The target was a Roadblock/LAMTOR2 domain-containing protein from Desulfuromonadales, possibly a single domain of a longer chain. Its binding site comprised a helix face, an exposed strand edge and the loop between them.

Target sequence: MPFKHLLTPLVESGQGVSCAIIADWDGEAVDWFSLWAEMDDLKIFGAHQGILLSHFRRCLNESRFGPIEEIVIRTESVDWFVFPITTEYYLALCADSDRFSALIRQAARLCVEELRLEFEA

The starting design was a 63-residue minibinder: MKKKKRIRKDVTIKAKNGGEIDIRVDVVVDDDKDDDDVFDIVLLKVAQKFKDLVAEIDAKKKN

The predicted pose of the binder on its target:
């Protein structure tokens, strides 16, 4: 599936995003774009995010909290932003900044909406 | 001369009803563990802490 045209602007925006990946709940990458050419393990990394999201969704009663909108995983060197697209797919971004970026989140949500329309069509 | 490294993860989950859940994991592992092993350790700890927190919130509703 050729989704790179939606992923590339996120990474090339200059906001510190180094990778973007679309994956399913089984951890299989659907498409991705990364500035790190030697990061061949990006698909594995995306799969780990899917496993995490799966656990969160199983633990949450949607009537109590409502649907998950966003997961942020902050580490010492990189931040991961995970956005559910549908019940089967998610978008994950890796950013090299230790700062929050409202612009990254805004762009990601627009991308998720475009992807949601593609997957549900 | 076994070296250790500290891995810290802060996870924030946002829901549409405005709820936010913050989970912190702070672990020390052998420096010679590869990235996949470290990730699996951290992921399991995050998932377990999340499950515990959701159960705690659920228990408060049952008063």
């Amino acid at each position: 599936m050729p989704f790179k045209h939606l992923l590339t602007p996120l990474v090339e925006s200059g906001q510190g995003v180094s990778c973007a990946i679309i994956a399913d709940w089984d951890g299989e990458a659907v498409d991705w774009f990364s500035l790190w050419a030697e990061m061949d393990d990006l698909k594995i990394f995306g799969a780990h995010q899917g496993i995490l999201l799966s656990h969160f969704r199983r633990c949450l009663n949607e009537s109590r909290f409502g649907p998950i909108e966003e997961i942020v995983i902050r580490t010492e060197s990189v931040d991961w932003f995970v956005f559910p697209i549908t019940t089967e797919y998610y978008l994950a971004l890796c950013a090299d900044s230790d700062r929050f970026s409202a612009l990254i989140r805004q762009a990601a949500r627009l991308c998720v909406e475009e992807l949601r329309l593609e997957f549900e069509a | 001369m076994k070296k250790k490294k500290r891995i810290r993860k802060d996870v924030t989950i946002k829901a549409k009803n405005g709820g936010e859940i913050d989970i912190r994991v702070d672990v020390v592992v052998d420096d010679d563990k590869d990235d996949d092993d470290v990730f699996d350790i951290v992921l399991l700890k995050v998932a377990q802490k999340f499950k515990d927190l959701v159960a705690e919130i659920d228990a408060k509703k049952k008063n």

All structures and outcomes here were computed with a structural model and remain unverified by experiment. Each step mutated the reference, meaning the best design up to that point, and was compared with it.

At the outset, the binder's first strand paired with the target's backbone from Pro67 to Arg74. The binder's helix lay along the target's helix from His48 to Leu60, and several binder side chains surrounded the target's loop residue Phe65.

## Step 1: L43I and I57L

The L43I/I57L variant was predicted to bind about as well as the reference. In the binder's helix, Leu43 had reached the target's His48, Ile51 and Leu52, whereas isoleucine kept only Leu52. Leu57 met the target's Phe65 as isoleucine had. Both swaps preserved size and hydrophobicity, which may explain the tolerance. The starting design remained the reference.

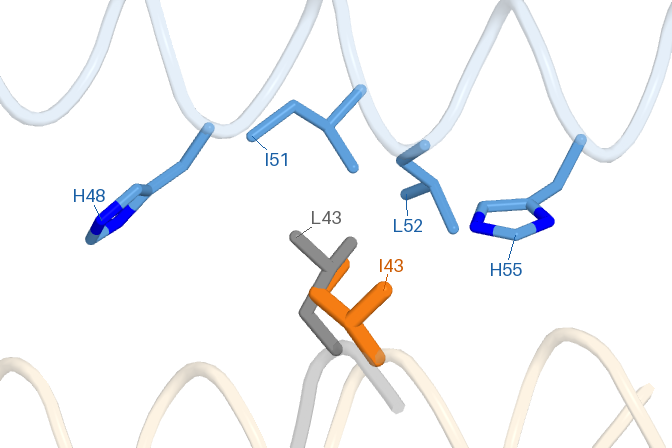
L43I near the target's His48, Ile51, Leu52 and His55, with the old side chain gray, the new one orange and target residues blue. Here and below, any dashes link polar atoms that lie close in one sampled model; some don't hold up in repeat predictions, and the text doesn't count them.

## Step 2: I21V and F39Y

I21V with F39Y probably made no difference to binding, according to the model. On the binder's second strand, the smaller Val21 still reached the target's Phe65. In the helix, Tyr39 kept phenylalanine's contact with the target's His48 but lost Phe45, so that contact appeared dispensable. Neither mutation was kept.

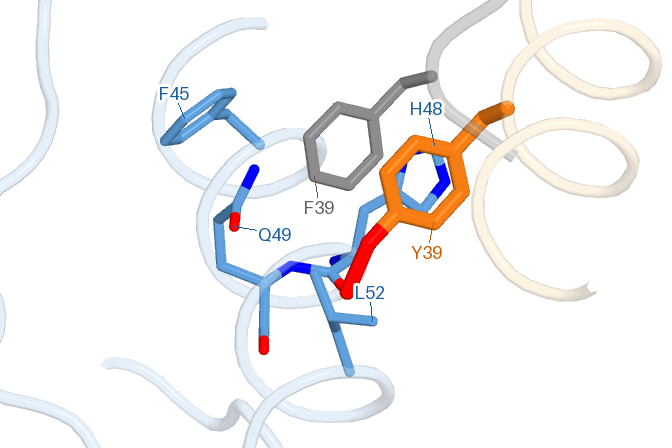
F39Y beside the target's Phe45, His48, Gln49 and Leu52.

## Step 3: R6I and K16E

With R6I and K16E, predicted binding came out about equal to the reference. Binder position 6 only grazed the target's Glu76 with either side chain. In the binder's loop, Glu16 retained lysine's backbone hydrogen bond to the target's Pro67 and its contacts with Pro67 and Glu69. A backbone bond can survive a charge reversal, which may be why so little changed. The reference stood.

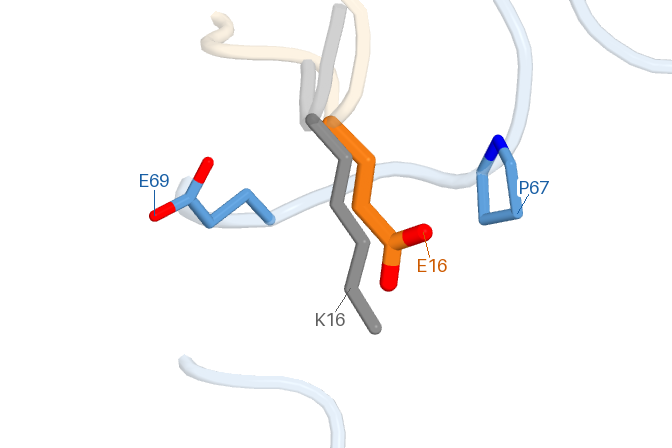
K16E next to the target's Pro67 and Glu69.

## Step 4: G19D and I57V

The G19D/I57V variant was predicted to bind far more tightly than the reference. Gly19, on the binder's second strand, had made no lasting contact. Aspartate lay against the target's Phe65 and hydrogen-bonded to the backbone of Gly66, while the binder's Val57 preserved its own Phe65 contact.

Farther away, the binder's Arg8 gained a backbone hydrogen bond to the target's Glu76, and its Lys9 reached the target's Gln49 and Ile73. The binder's Asn17 lost its bond to the Phe65 backbone. Anchoring the target's loop through Asp19 was a plausible source of the gain, although neither mutation was tested alone. Both entered the new reference.

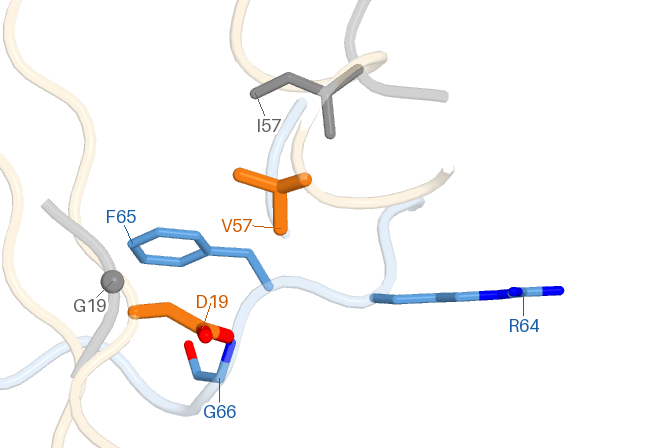
G19D and I57V around the target's Arg64, Phe65 and Gly66.

## Step 5: D10N, K16A and F39M

D10N, K16A and F39M together probably impaired binding severely, by the model's estimate. The binder's Asn10 and Ala16 kept their backbone bonds to the target's Arg74 and Pro67. Phe39 had by now rested against the target's His48, Ile51 and Leu52, but methionine reached only His48. The recently gained contacts of binder residues Arg8 and Lys9 also vanished. The cost could not be pinned on one mutation, and all three were dropped.

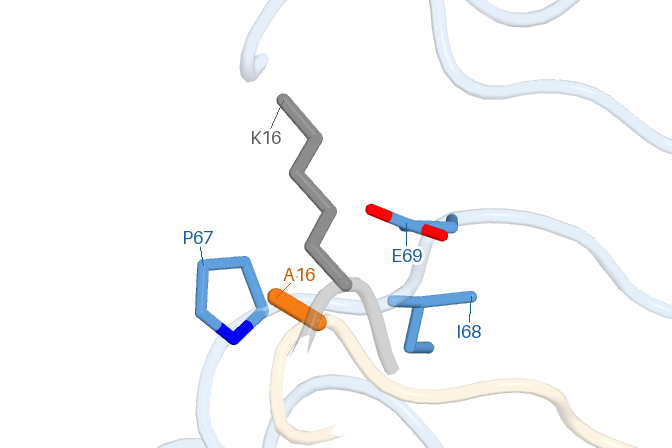
K16A with the target's Pro67, Ile68 and Glu69.

## Step 6: I13L and K16M

With I13L and K16M, computed binding came out much weaker than for the reference. Ile13, on the binder's first strand, had nestled among the target's Phe56, Leu60, Phe65, Ile68 and Ile71. Leucine lost Leu60 and Phe65, and the binder's Asp19 lost its bond to the target's Gly66. Met16 reproduced lysine's contacts. Isoleucine branches close to the backbone, a shape that suits strands and may have fitted this pocket better. The pair was discarded.

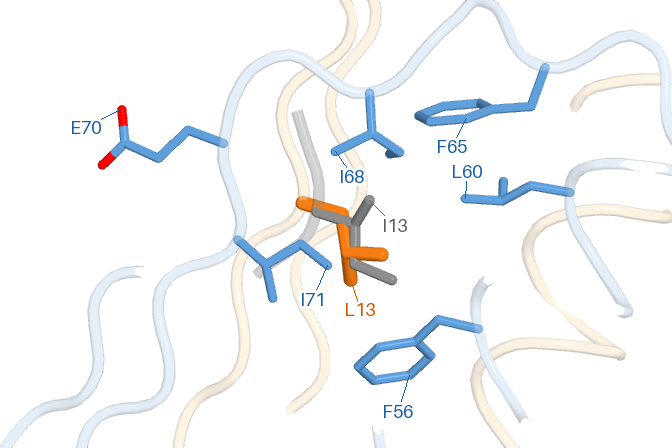
I13L among the target's Phe56, Leu60, Phe65, Ile68 and Ile71.

## Step 7: R8K and V57M

The R8K/V57M variant was predicted to bind more weakly than the reference. The binder's Lys8 lacked arginine's backbone bond to the target's Glu76 and merely brushed Arg74. Met57 still met the target's Phe65, but the binder's Ile13 lost touch with the target's Leu60. Either a looser strand end or the longer side chain beside the target's loop could have contributed. Neither mutation was retained.

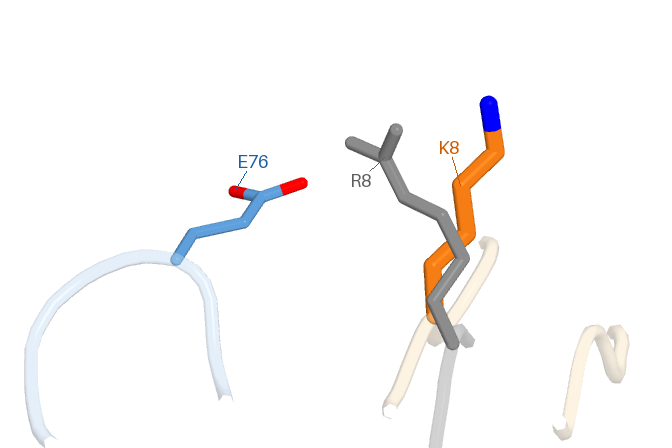
R8K near the target's Glu76.

## Step 8: A15E and V46F

A15E with V46F probably weakened binding greatly in the model. The binder's Ala15 had sat against the target's Phe65 and Gly66; glutamate kept Phe65 and hydrogen-bonded to the Gly66 backbone. Phe46, in the binder's helix, touched the target's Leu52 and Phe56 as valine had.

The binder's Lys14 even gained a salt bridge to the target's Glu70, though its Arg8 and Lys9 lost contacts. Both new side chains were much larger and may have crowded the interface, outweighing the added polar bonds. The reference was unchanged.

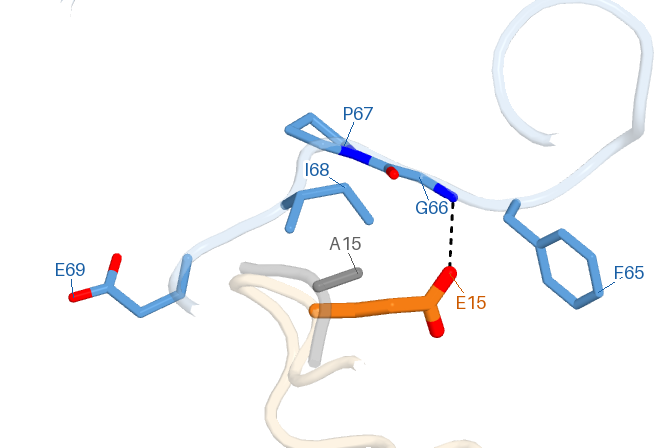
A15E beside the target's Phe65, Gly66, Pro67, Ile68 and Glu69.

## Step 9: E20D and I21L

With E20D and I21L, predicted binding fell far below that of the reference. On the binder's second strand, position 20 lost a faint contact with the target's Phe65, while Leu21 maintained its own. Binder residues Arg8 and Lys9 again lost their contacts. The local changes explained little, but aspartate and leucine both favor strands less than the residues they replaced. Both were set aside.

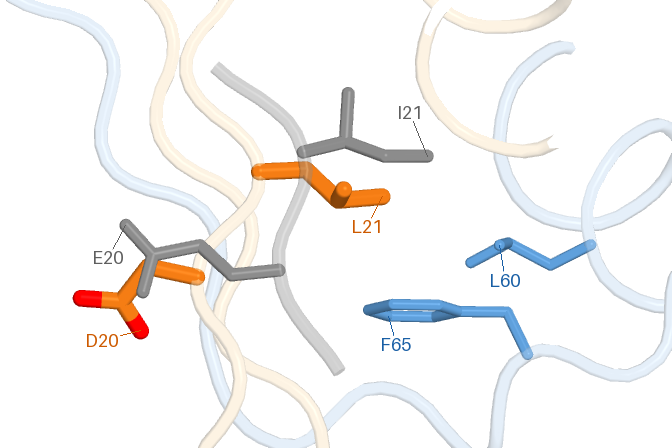
I21L and E20D near the target's Leu60 and Phe65.

## Step 10: A15S and N63P

The A15S/N63P variant and the reference were predicted to bind about equally. The binder's Ser15 fitted against the target's Phe65 and Gly66 much as alanine had, consistent with its small size. At the binder's tip, Pro63 skimmed the target's Arg64, where asparagine had made no stable contact. The pair was not adopted.

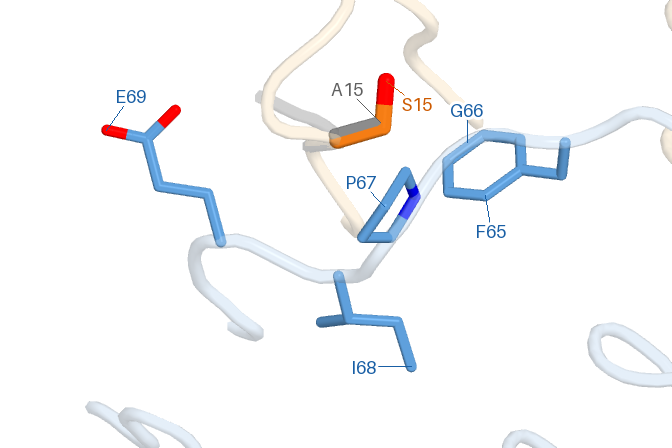
A15S alongside the target's Phe65, Gly66, Pro67, Ile68 and Glu69.

## Step 11: R6H, V11L and D35V

R6H, V11L and D35V probably impaired binding heavily, as modelled. Binder positions 6 and 35 lost marginal contacts with the target's Glu76 and His48, respectively. Leu11 still touched the target's Phe56 and Ile73, but the nearby Arg8 and Lys9 of the binder lost their hold. Replacing the strand-favoring valine may have unsettled this stretch, though the other mutations could have shared the cost. None was kept.

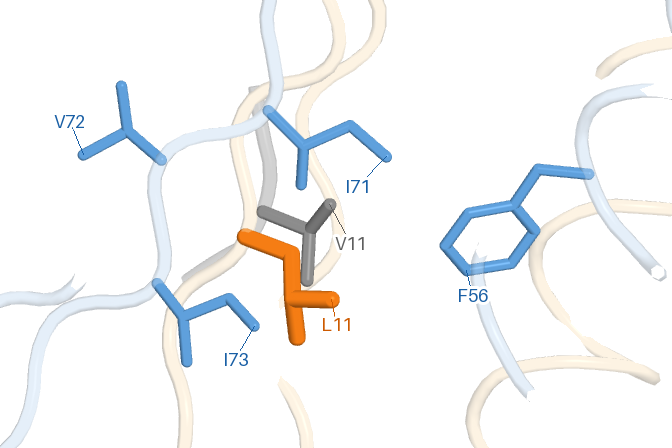
V11L facing the target's Phe56, Ile71, Val72 and Ile73.

## Step 12: V11I and V46I

With V11I and V46I, computed binding came out stronger than for the reference. The partners stayed the same: the target's Phe56 and Ile73 for binder position 11, and Leu52 and Phe56 for position 46. Each isoleucine added one carbon while keeping valine's branching, plausibly filling the space around Phe56 more snugly than the leucine or phenylalanine tried earlier.

The binder's Lys9 lost the target's Gln49 and Ile73 here too, so those losses alone were unlikely to explain the earlier setbacks. This variant became the reference.

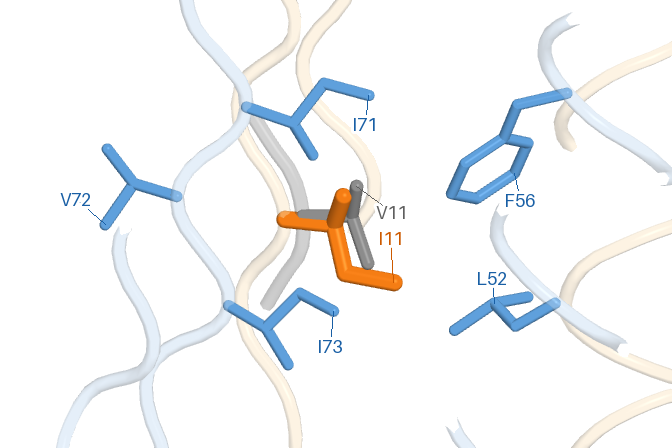
V11I with the target's Leu52, Phe56, Ile71, Val72 and Ile73.

## Step 13: K9A, F39L and A47E

The K9A/F39L/A47E variant was predicted to bind far more weakly than the reference. Binder position 9 stayed at the fringe of the target's Arg74 and Thr75, and Leu39 kept the target's His48 but lost Ile51. Glu47 added a hydrogen bond to alanine's contact with the target's His55, yet brought a charge close to a hydrophobic patch, where shedding water can be costly. The binder's Ile13, Asp19 and Ile23 also lost interactions. The three mutations were dropped.

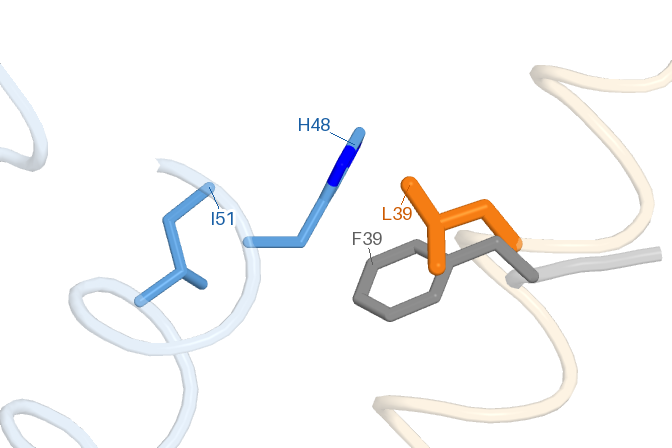
F39L beside the target's His48 and Ile51.

## Step 14: K9R, A15S and A47M

K9R, A15S and A47M together probably improved binding, the model indicated. Where lysine had hardly engaged, the binder's Arg9 lay against the target's Thr75 and formed a salt bridge with Glu76. Met47 extended beyond the target's His55 to Phe56, offering a flexible, nonpolar surface. Ser15 kept alanine's contacts, while the binder's Ile13 lost the target's Leu60 and Ile68.

Since A15S had been part of a neutral pair, the other two mutations seemed likelier sources of the gain. All three passed into the new reference.

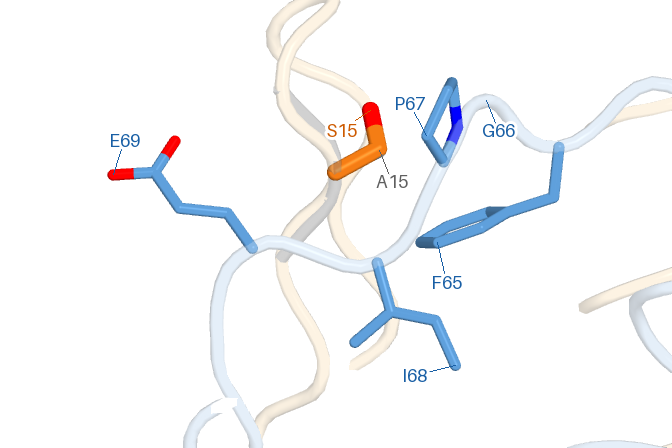
A15S against the target's Phe65, Gly66, Pro67, Ile68 and Glu69.

## Step 15: T12V and V54L

With T12V and V54L, predicted binding was about level with the reference. The binder's Val12 preserved the backbone pairing with the target's Val72. In the binder's helix, Leu54 spread from the target's Cys59 to Leu60, Ser63 and Phe65, but Val57 lost Phe65. One helix residue may simply have taken over from another. The reference stood.

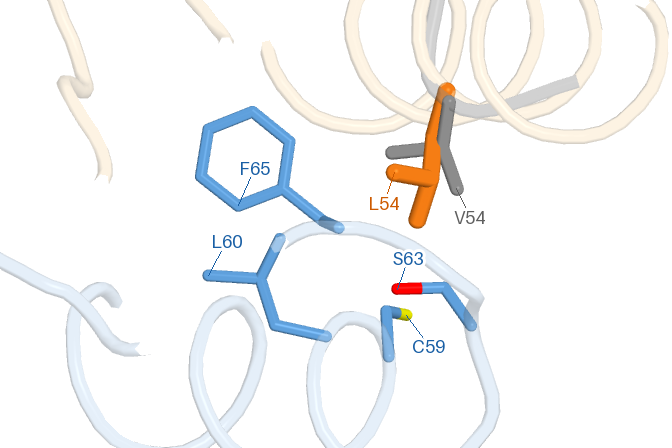
V54L among the target's Cys59, Leu60, Ser63 and Phe65.

## Step 16: N17D, L43K and D58N

The N17D/L43K/D58N variant was predicted to bind much like the reference. Binder position 17 remained only lightly in touch with the target's Gly66 and Pro67. Lys43 loosened leucine's contacts with the target's Leu52 and His55. Asn58 engaged the target's Arg64 less than aspartate had, but kept a hydrogen bond to its backbone and a contact with Ser63. These positions appeared forgiving, and the mutations were not adopted.

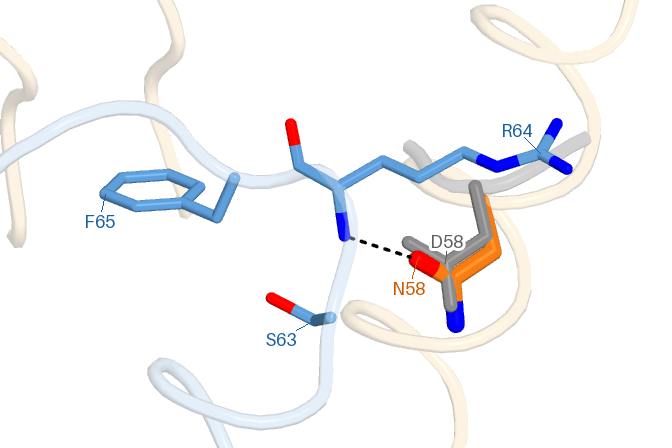
D58N next to the target's Ser63, Arg64 and Phe65.

## The final design

The best design came from step 14 and carried K9R, V11I, A15S, G19D, V46I, A47M and I57V. It was predicted to bind far more strongly than the starting design, with a confidently modelled interface.

Final sequence: MKKKKRIRRDITIKSKNGDEIDIRVDVVVDDDKDDDDVFDIVLLKIMQKFKDLVAEVDAKKKN

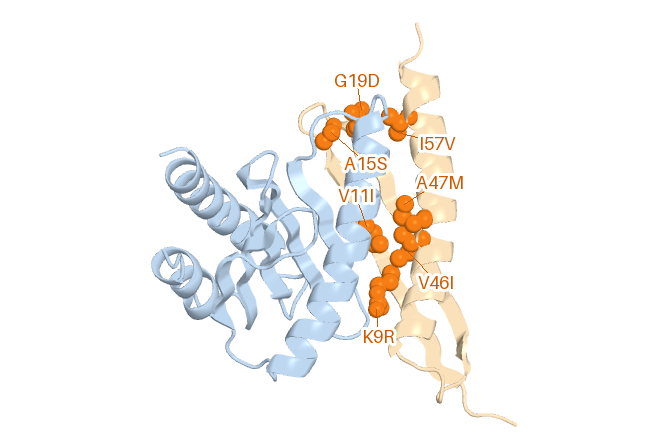
The whole final complex, with the target pale blue, the binder pale orange and side chains that differ from the start as orange spheres.

## What the predictions favored

The predictions favored a binder strand paired with the target's edge through the backbone of positions 10, 12, 14 and 16. Around the target's Phe56, they favored isoleucine at binder positions 11, 13 and 46 and methionine at 47, alongside the untested Ile23 and Phe50. The target's Phe65 and Gly66 suited a small residue at binder position 15, aspartate at 19, isoleucine or valine at 21 and valine at 57. Arginines at binder positions 8 and 9 engaged the target's Glu76, and an aromatic ring at 39 suited its His48.

The choices to avoid were leucine at binder strand positions 11, 13 and 21, glutamate at 15 or 47, phenylalanine at 46, methionine at 57 and nonaromatic replacements at 39. Each appeared only in combination, so these cautions remain inferences. Overall, modest hydrophobic growth and polar anchors at the edges accompanied the predicted gains, while extra contacts alone did not ensure one.